The target is a cupin from Alphaproteobacteria, possibly a single domain of the protein.

Target sequence: MNTDAFQKAAEAEGYKIDEPNSLSPNKHNAEHTHPFDAMVMVLEGEITIGCAGEDTTYGPGDSCTMAAETPHTETVGSEGVTLLVARR

Starting nanobody, numbered sequentially along the chain: EVQLVESGGGLVQPGGSLRLSCTTSTSLLSINVMGWYRQAPGKQRELVASITITGREYYADSMKGRFTISRDNARNTVFLEMNNLTTEDTAVYYCNARYLGNLFDINQYWGQGTQVTVSS

Structure prediction before any mutation:
């Protein structure tokens, strides 16, 4: 998986990128917010993010951006998910 | 509180090998990511390798092919096998455990470190 474009874009926008993190298979996180802007890129597995009544499933190579204070849910696929997470 | 204890460091000649161990006080099955980091004098701590709760392995580019991370769940132990060492691998090596509630709720625990010195 080539992550260079994601990392360069995140750094250009002032994000700090963390090392790869993993969530457990089938984990569901109820609606919540965070006080920072975030960007994520899926490296392996899948995660479904629910926002504003719409669910979107992200798989390897997919990325998304989520502004601070945006209500969302997270549902992790049956094989877990590993992601790069950046925040500012 | 999670306790992490590293061992296996020491002095080795260039081209040599070492195997580091990290024993945890809790089950590895409850830890989302286990990692090995290192810090050389005057440098920032950097990721060497990590292994996820599902067994996926990640390596820093400069370590690929030389270092191997693995785990023994029955012994609550994570290993780092280091081969073909050079003087640039001299550093204190730290074990790290990450617990994630969600993508943004991360709790980390660090071991005390074990010194690896590569010199001729």
């Amino acid at each position: 998986m080539n992550t260079d474009a994601f990392q360069k874009a995140a750094e250009a926008e002032g994000y700090k990128i963390d090392e790869p993190n993993s969530l457990s298979p089938n984990k569901h996180n109820a609606e919540h917010t965070h006080p920072f802007d975030a960007m994520v890129m899926v490296l392996e597995g899948e995660i479904t993010i629910g926002c504003a009544g719409e669910d979107t499933t992200y798989g390897p190579g997919d990325s998304c951006t989520m502004a601070a204070e945006t209500p969302h849910t997270e549902t992790v696929g049956s094989e877990g998910v590993t992601l790069l997470v950046a925040r500012r | 509180e999670v306790q992490l204890v590293e061992s296996g460091g020491g002095l080795v000649q260039p081209g040599g090998s070492l195997r580091l161990s990290c024993t945890t006080s809790t089950s590895l099955l409850s830890i989302n990511v286990m990692g090995w980091y290192r810090q050389a004098p005057g440098k920032q701590r950097e990721l060497v390798a990590s292994i996820t709760i599902t067994g996926r392995e990640y390596y820093a580019d400069s370590m690929k092919g030389r270092f191997t991370i693995s785990r023994d769940n029955a012994r609550n132990t994570v290993f780092l096998e280091m081969n073909n060492l050079t003087t640039e691998d001299t550093a204190v090596y730290y074990c790290n455990a990450r617990y994630l509630g969600n993508l943004f709720d991360i709790n980390q625990y660090w071991g005390q470190g074990t010194q690896v010195t590569v010199s001729s």

All structures and binding outcomes here are predictions from modeled complexes, not measurements.

Q: Would you expect L100P, in CDR3, to loosen this binder's hold on the target?

A: Yes, the predicted hold is far weaker. The binder's Leu100 rests against the target's Asn21 and Leu23, while the proline candidate has no reliable docked structure. Proline shortens the side chain and restricts the backbone, and either could spoil the fit. The starting design remains the parent sequence.

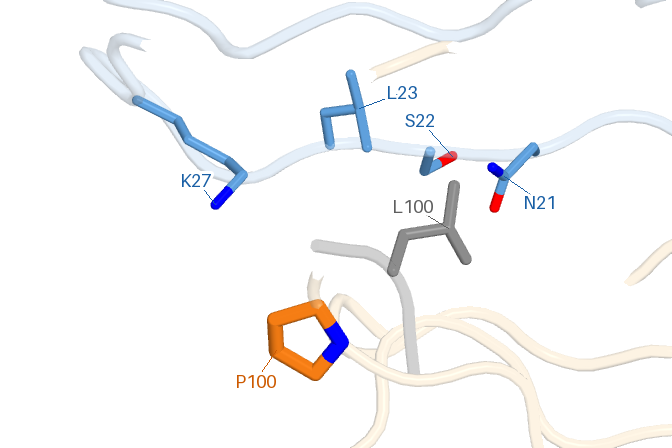
L100P near the target's Asn21, Ser22, Leu23 and Lys27, with the old side chain gray, the new one orange and target residues blue. Throughout, dashed lines are the polar contacts of just the one model drawn; a bond that most other predictions lack is treated as absent in the text.

Q: How do the CDR3 substitutions R98Y and G101N together alter the interaction with the target?

A: The predicted interaction is greatly diminished. The binder's Arg98 forms salt bridges with the target's Asp18 and Glu19 and a hydrogen bond to Asn21, while Gly101 bonds through its backbone to the target's Lys27 and Asn29. This candidate cannot be placed with confidence. Losing a positive charge beside acidic residues is a plausible cause, but the two effects cannot be separated. Neither substitution is kept.

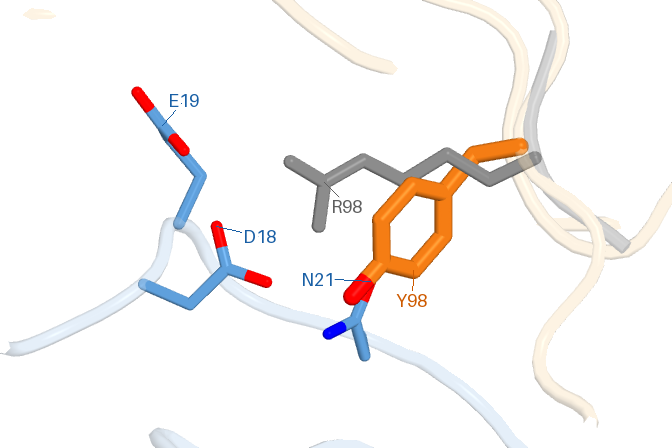
R98Y, laid onto the parent's pose, near the target's Asp18, Glu19 and Asn21.

Q: True or false: L100Y is predicted to strengthen binding.

A: False; predicted binding gets much weaker, and Leu100 stays. No dependable complex emerges. Tyrosine's long, rigid ring may not fit where leucine meets the target's Asn21 and Leu23. Taken with proline, this suggests that the site is particular about shape.

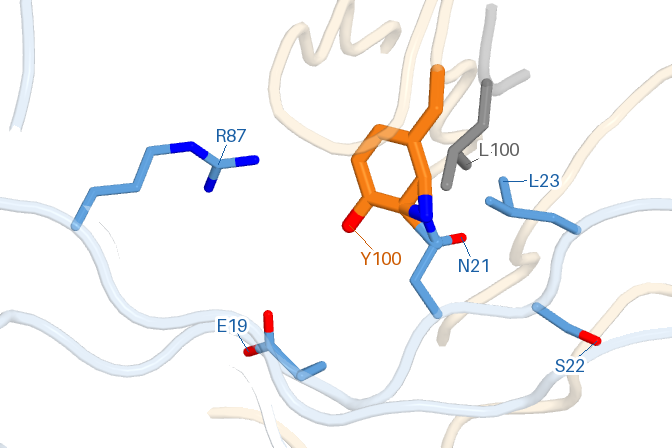
L100Y near the target's Glu19, Asn21, Ser22, Leu23 and Arg87.

Q: Would you expect G101E with N107T, both in CDR3, to loosen the hold?

A: No, the modeled hold tightens. The binder's Glu101 keeps the backbone hydrogen bonds to the target's Lys27 and Asn29, and its carboxylate adds a salt bridge to Lys27. Binder position 107 has no steady target contact as either asparagine or threonine. The new charge pair is a tempting explanation, but neither substitution is tested alone. Both enter the parent sequence.

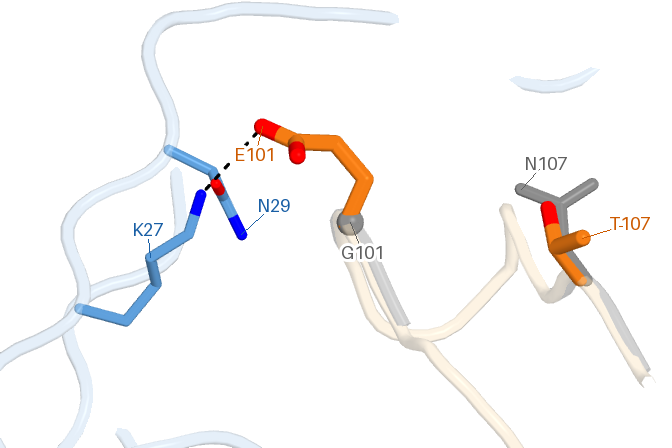
G101E and N107T, shown with the target's Lys27 and Asn29.

Q: State how T52E, in CDR2, alters the interaction.

A: The computed interaction is sharply diminished. The binder's Thr52 sits against the target's Ser22, and with glutamate there the model finds no convincing arrangement. A longer, charged side chain probably suits this close contact poorly. The parent sequence keeps Thr52.

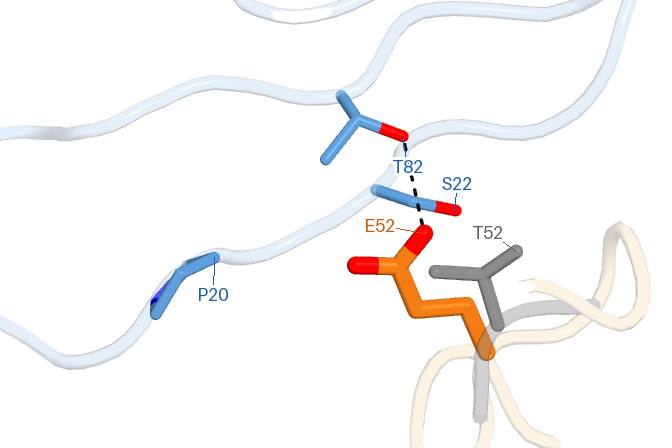
T52E near the target's Pro20, Ser22 and Thr82.

Q: True or false: E101R, a charge reversal in CDR3, strengthens predicted binding.

A: False; predicted binding is essentially unchanged. Arg101 keeps the backbone hydrogen bond to the target's Lys27 but loses the salt bridge and the bond to Asn29. Possibly in compensation, the binder's Asn102 settles against the target's Asn29 and His32, and the backbone of its Leu103 bonds to the target's Glu74. The salt bridge therefore looks dispensable, though the parent sequence retains Glu101.

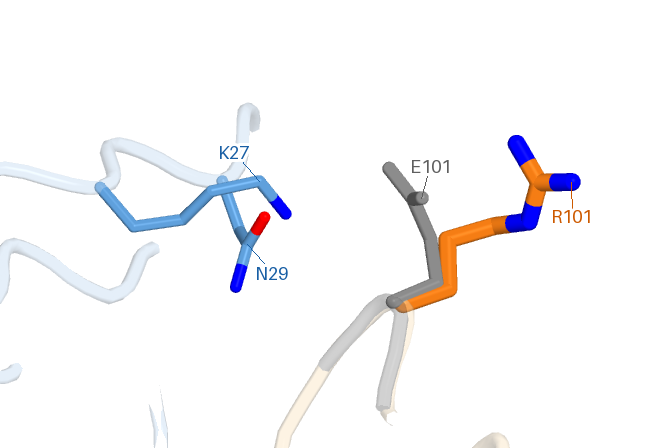
E101R beside the target's Lys27 and Asn29.

Q: Would you expect N102R, the next position along CDR3, to loosen the hold?

A: No, it is predicted to tighten it. The binder's Asn102 only grazes the target's Leu23, Asn29, His32 and Glu74, whereas Arg102 lies firmly against Asn29 and His32. No salt bridge appears for it, so arginine's reach may matter more than its charge. Elsewhere, the binder's Phe104 trades contact with the target's His34 for Ala86, and Arg98 loses its salt bridge to Glu19. N102R joins the parent sequence.

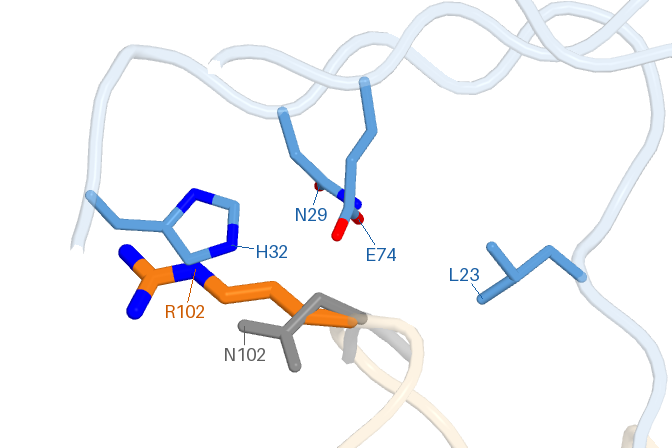
N102R among the target's Leu23, Asn29, His32 and Glu74.

Q: What does R98E, in CDR3, do to the interaction?

A: It greatly diminishes the predicted interaction. In the parent sequence, Arg98 pairs with the target's Asp18 and hydrogen bonds to Asn21. The glutamate candidate yields no trustworthy complex, plausibly because it removes those bonds and brings a negative charge toward the target's Asp18 and Glu19. Arg98 stays.

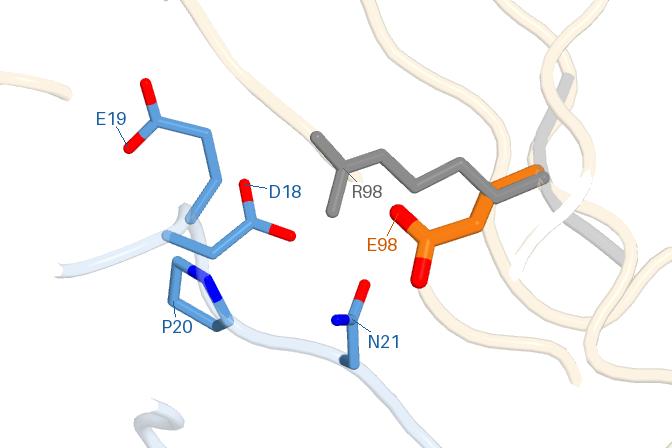
R98E, laid onto the parent's pose, near the target's Asp18, Glu19, Pro20 and Asn21.

Q: True or false: T52W with R56N, both in CDR2, is expected to strengthen binding.

A: False; predicted binding is far weaker, and both are dropped. The binder's Thr52 touches the target's Ser22, and its Arg56 lies against the target's Glu44 and forms a salt bridge with it. The candidate's position on the target is uncertain. Tryptophan may crowd a small site, and asparagine cannot make the salt bridge, but this pair alone cannot tell us which matters.

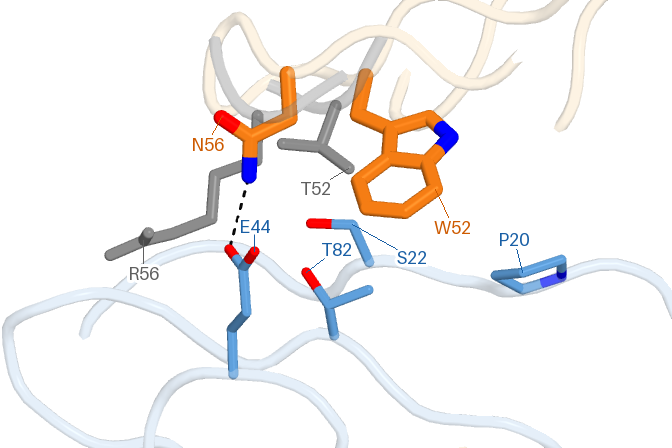
T52W and R56N near the target's Pro20, Ser22, Glu44 and Thr82.

Q: Would you expect L103D, in CDR3, to loosen the hold?

A: Yes, the predicted hold loosens greatly. The binder's Leu103 nestles among the target's Leu23, Ile47, Glu74 and Leu83, a mostly hydrophobic group. With aspartate, no binding mode is well supported. Burying a carboxylate there, next to a glutamate, would probably be costly. The parent sequence keeps Leu103.

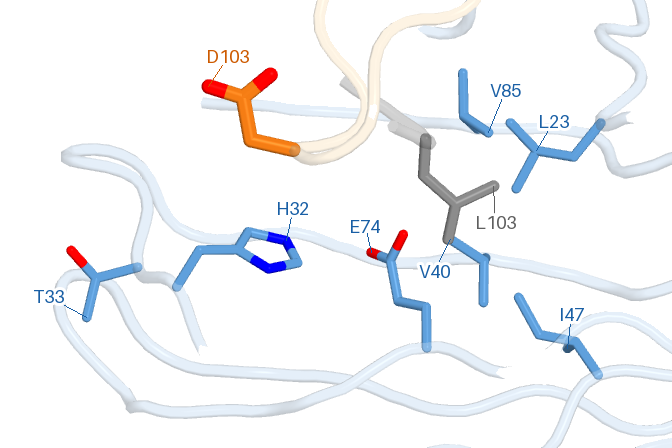
L103D, laid onto the parent's pose, among the target's Leu23, His32, Thr33, Val40, Ile47, Glu74 and Val85.

Q: State how F104W, also in CDR3, alters the interaction.

A: The modeled interaction is diminished. The binder's Phe104 contacts the target's Phe36, Ala38, Val40, Val85, Ala86 and Arg87. Trp104 keeps much of this, loses Ala86, reaches His34, and adds a hydrogen bond to Glu74 and a backbone one to Arg87. These contacts do not explain the decline, although the larger ring may fit less comfortably. Phe104 stays.

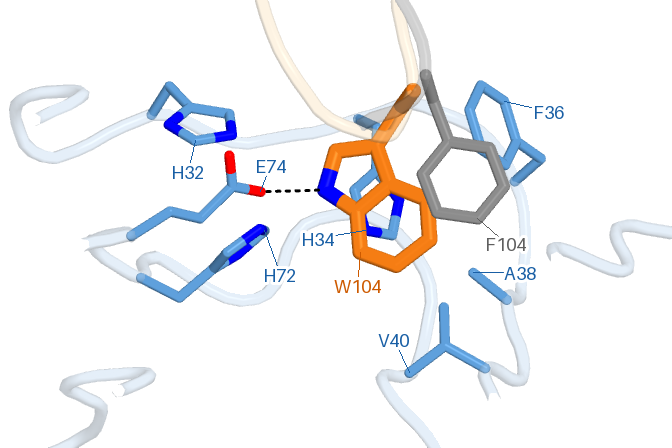
F104W among the target's His32, His34, Phe36, Ala38, Val40, His72 and Glu74.

Q: True or false: V33Y in CDR1, together with E101F in CDR3, strengthens predicted binding.

A: False; predicted binding falls steeply, and neither is kept. The binder's Val33 sits against the target's Asn21 and Ser22, while Glu101 engages the target's Lys27 and Asn29. The candidate does not dock convincingly. Since position 101 has accepted glycine, glutamate and arginine, crowding by Tyr33 is a reasonable suspicion, but Phe101 could also be responsible.

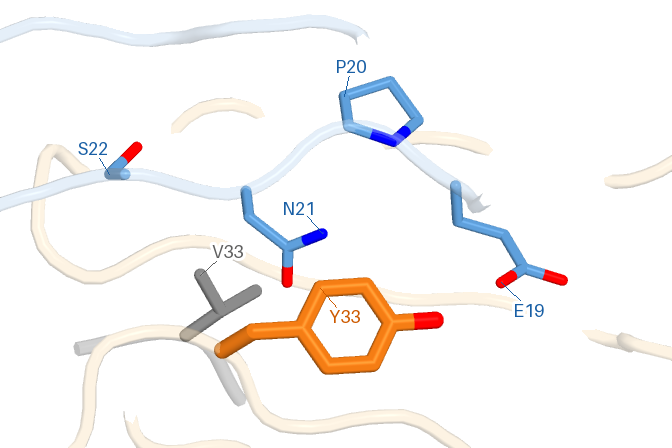
V33Y near the target's Glu19, Pro20, Asn21 and Ser22.

Q: Would you expect R98Q to loosen the hold?

A: Yes, the computed hold is far looser, and Arg98 remains. Glutamine can hydrogen bond, but it is shorter than arginine and cannot form the salt bridge to the target's Asp18. Again no reliable complex is found. Because a neutral replacement also fares badly, repulsion alone is unlikely to explain R98E; arginine's own charge and reach seem to matter.

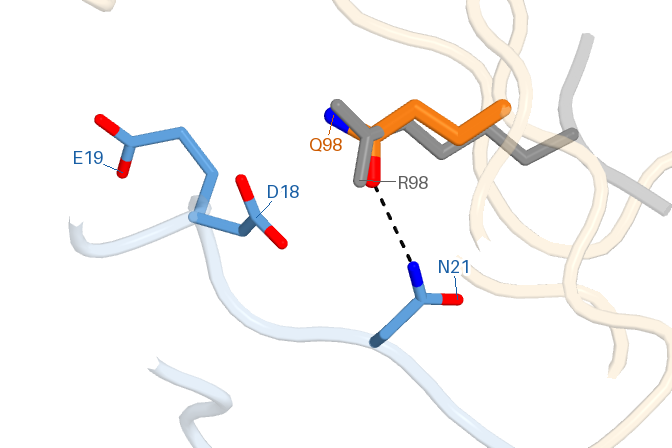
R98Q near the target's Asp18, Glu19 and Asn21.

Q: How does L100V alter the interaction?

A: The predicted interaction is diminished, though less than with proline or tyrosine. Val100 still touches the target's Asn21 and Leu23, so the contact partners do not explain the loss. The shorter side chain may simply fill the space less well. Leucine, apparently the best fit of those tried, stays in the parent sequence.

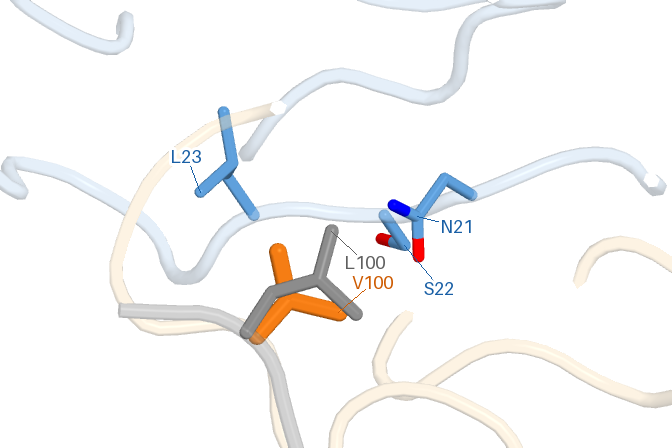
L100V beside the target's Asn21, Ser22 and Leu23.

Q: True or false: T52S with R56N, in CDR2, is predicted to strengthen binding.

A: False; predicted binding is about the same, and the parent sequence stands. The binder's Ser52 only brushes the target's Ser22 and Thr82, and Asn56 still touches Glu44 without the salt bridge. Elsewhere, the binder's Arg98 regains its salt bridge to Glu19, and Phe104 loses contact with Ala86. Since R56N is tolerated here, tryptophan at 52 becomes the likelier cause of the earlier pair's decline.

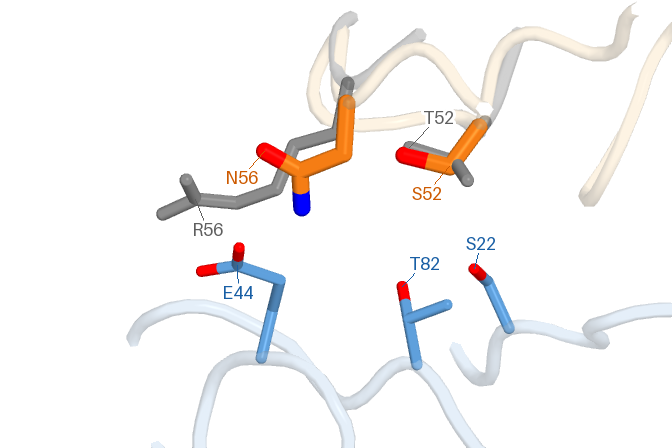
T52S and R56N near the target's Ser22, Glu44 and Thr82.

Q: Would you expect R56F, in CDR2, to loosen the hold?

A: No, the predicted hold tightens. Phe56 gives up the salt bridge to the target's Glu44, but spreads across Leu43, Glu44 and Thr82 and makes a backbone hydrogen bond to Glu44. This patch seems to reward a broad nonpolar surface more than a charge pair.

Other contacts shift too. New hydrogen bonds link the binder's Asn32 backbone, Tyr37 and Thr52 to the target's Ser22, Glu19 and Thr82, respectively. The binder's Val33 loses contact with Ser22, Thr54 leaves Pro25, and Arg98 loses its salt bridge to Asp18. R56F is carried forward.

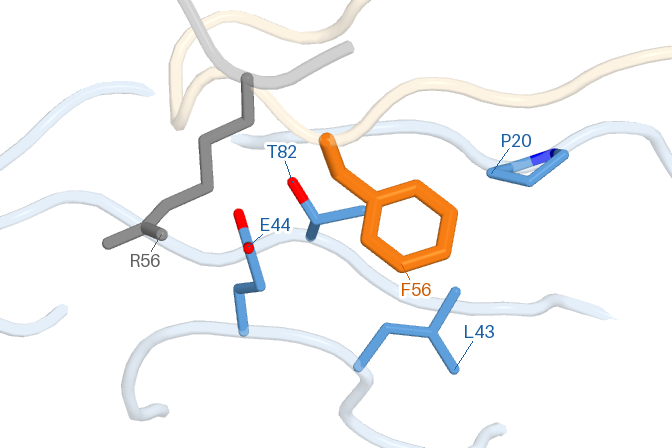
R56F near the target's Pro20, Leu43, Glu44 and Thr82.

The best design overall carries R56F, G101E, N102R and N107T. Its modeled interface is confident, and it is predicted to bind far better than the starting nanobody.

Final sequence: EVQLVESGGGLVQPGGSLRLSCTTSTSLLSINVMGWYRQAPGKQRELVASITITGFEYYADSMKGRFTISRDNARNTVFLEMNNLTTEDTAVYYCNARYLERLFDITQYWGQGTQVTVSS

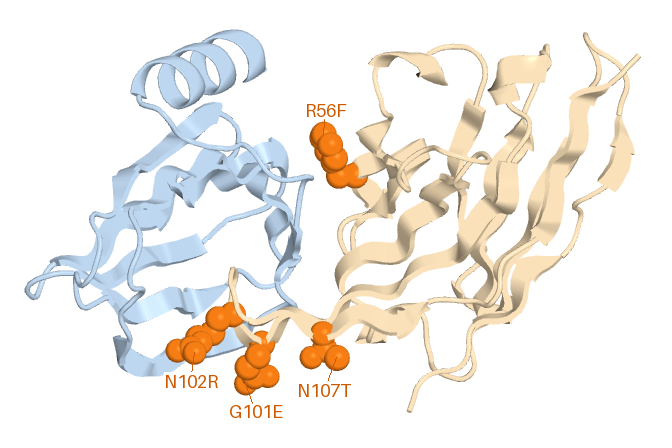
The final complex, with the target pale blue, the binder pale orange and the side chains that differ from the start as orange spheres.

So what does this target want from a binder? The predictions favor a CDR3 with closely fitting hydrophobic side chains: Leu100 against the target's Asn21 and Leu23, Leu103 against Leu23 and Leu83, and Phe104 against His34, Phe36, Ala38, Val85 and Arg87. They favor arginine at binder position 98, which in the final model bonds to the target's Glu19, Pro20 backbone and Asn21, and a long side chain such as arginine at 102 to reach the target's Asn29 and His32. Position 101 bonds through its backbone and accepts either charge.

In CDR2, the predictions favor a small hydroxyl-bearing residue at 52, beside the target's Ser22 and Thr82, and phenylalanine at 56, over Leu43, Glu44 and Thr82. They argue against replacing Arg98, reshaping Leu100, putting an acid at 103, enlarging Phe104, or adding bulk or negative charge at 52, and they suggest caution about enlarging Val33. Here an extra hydrogen bond or salt bridge does not guarantee better predicted binding; the fit of the side chain often seems to matter more.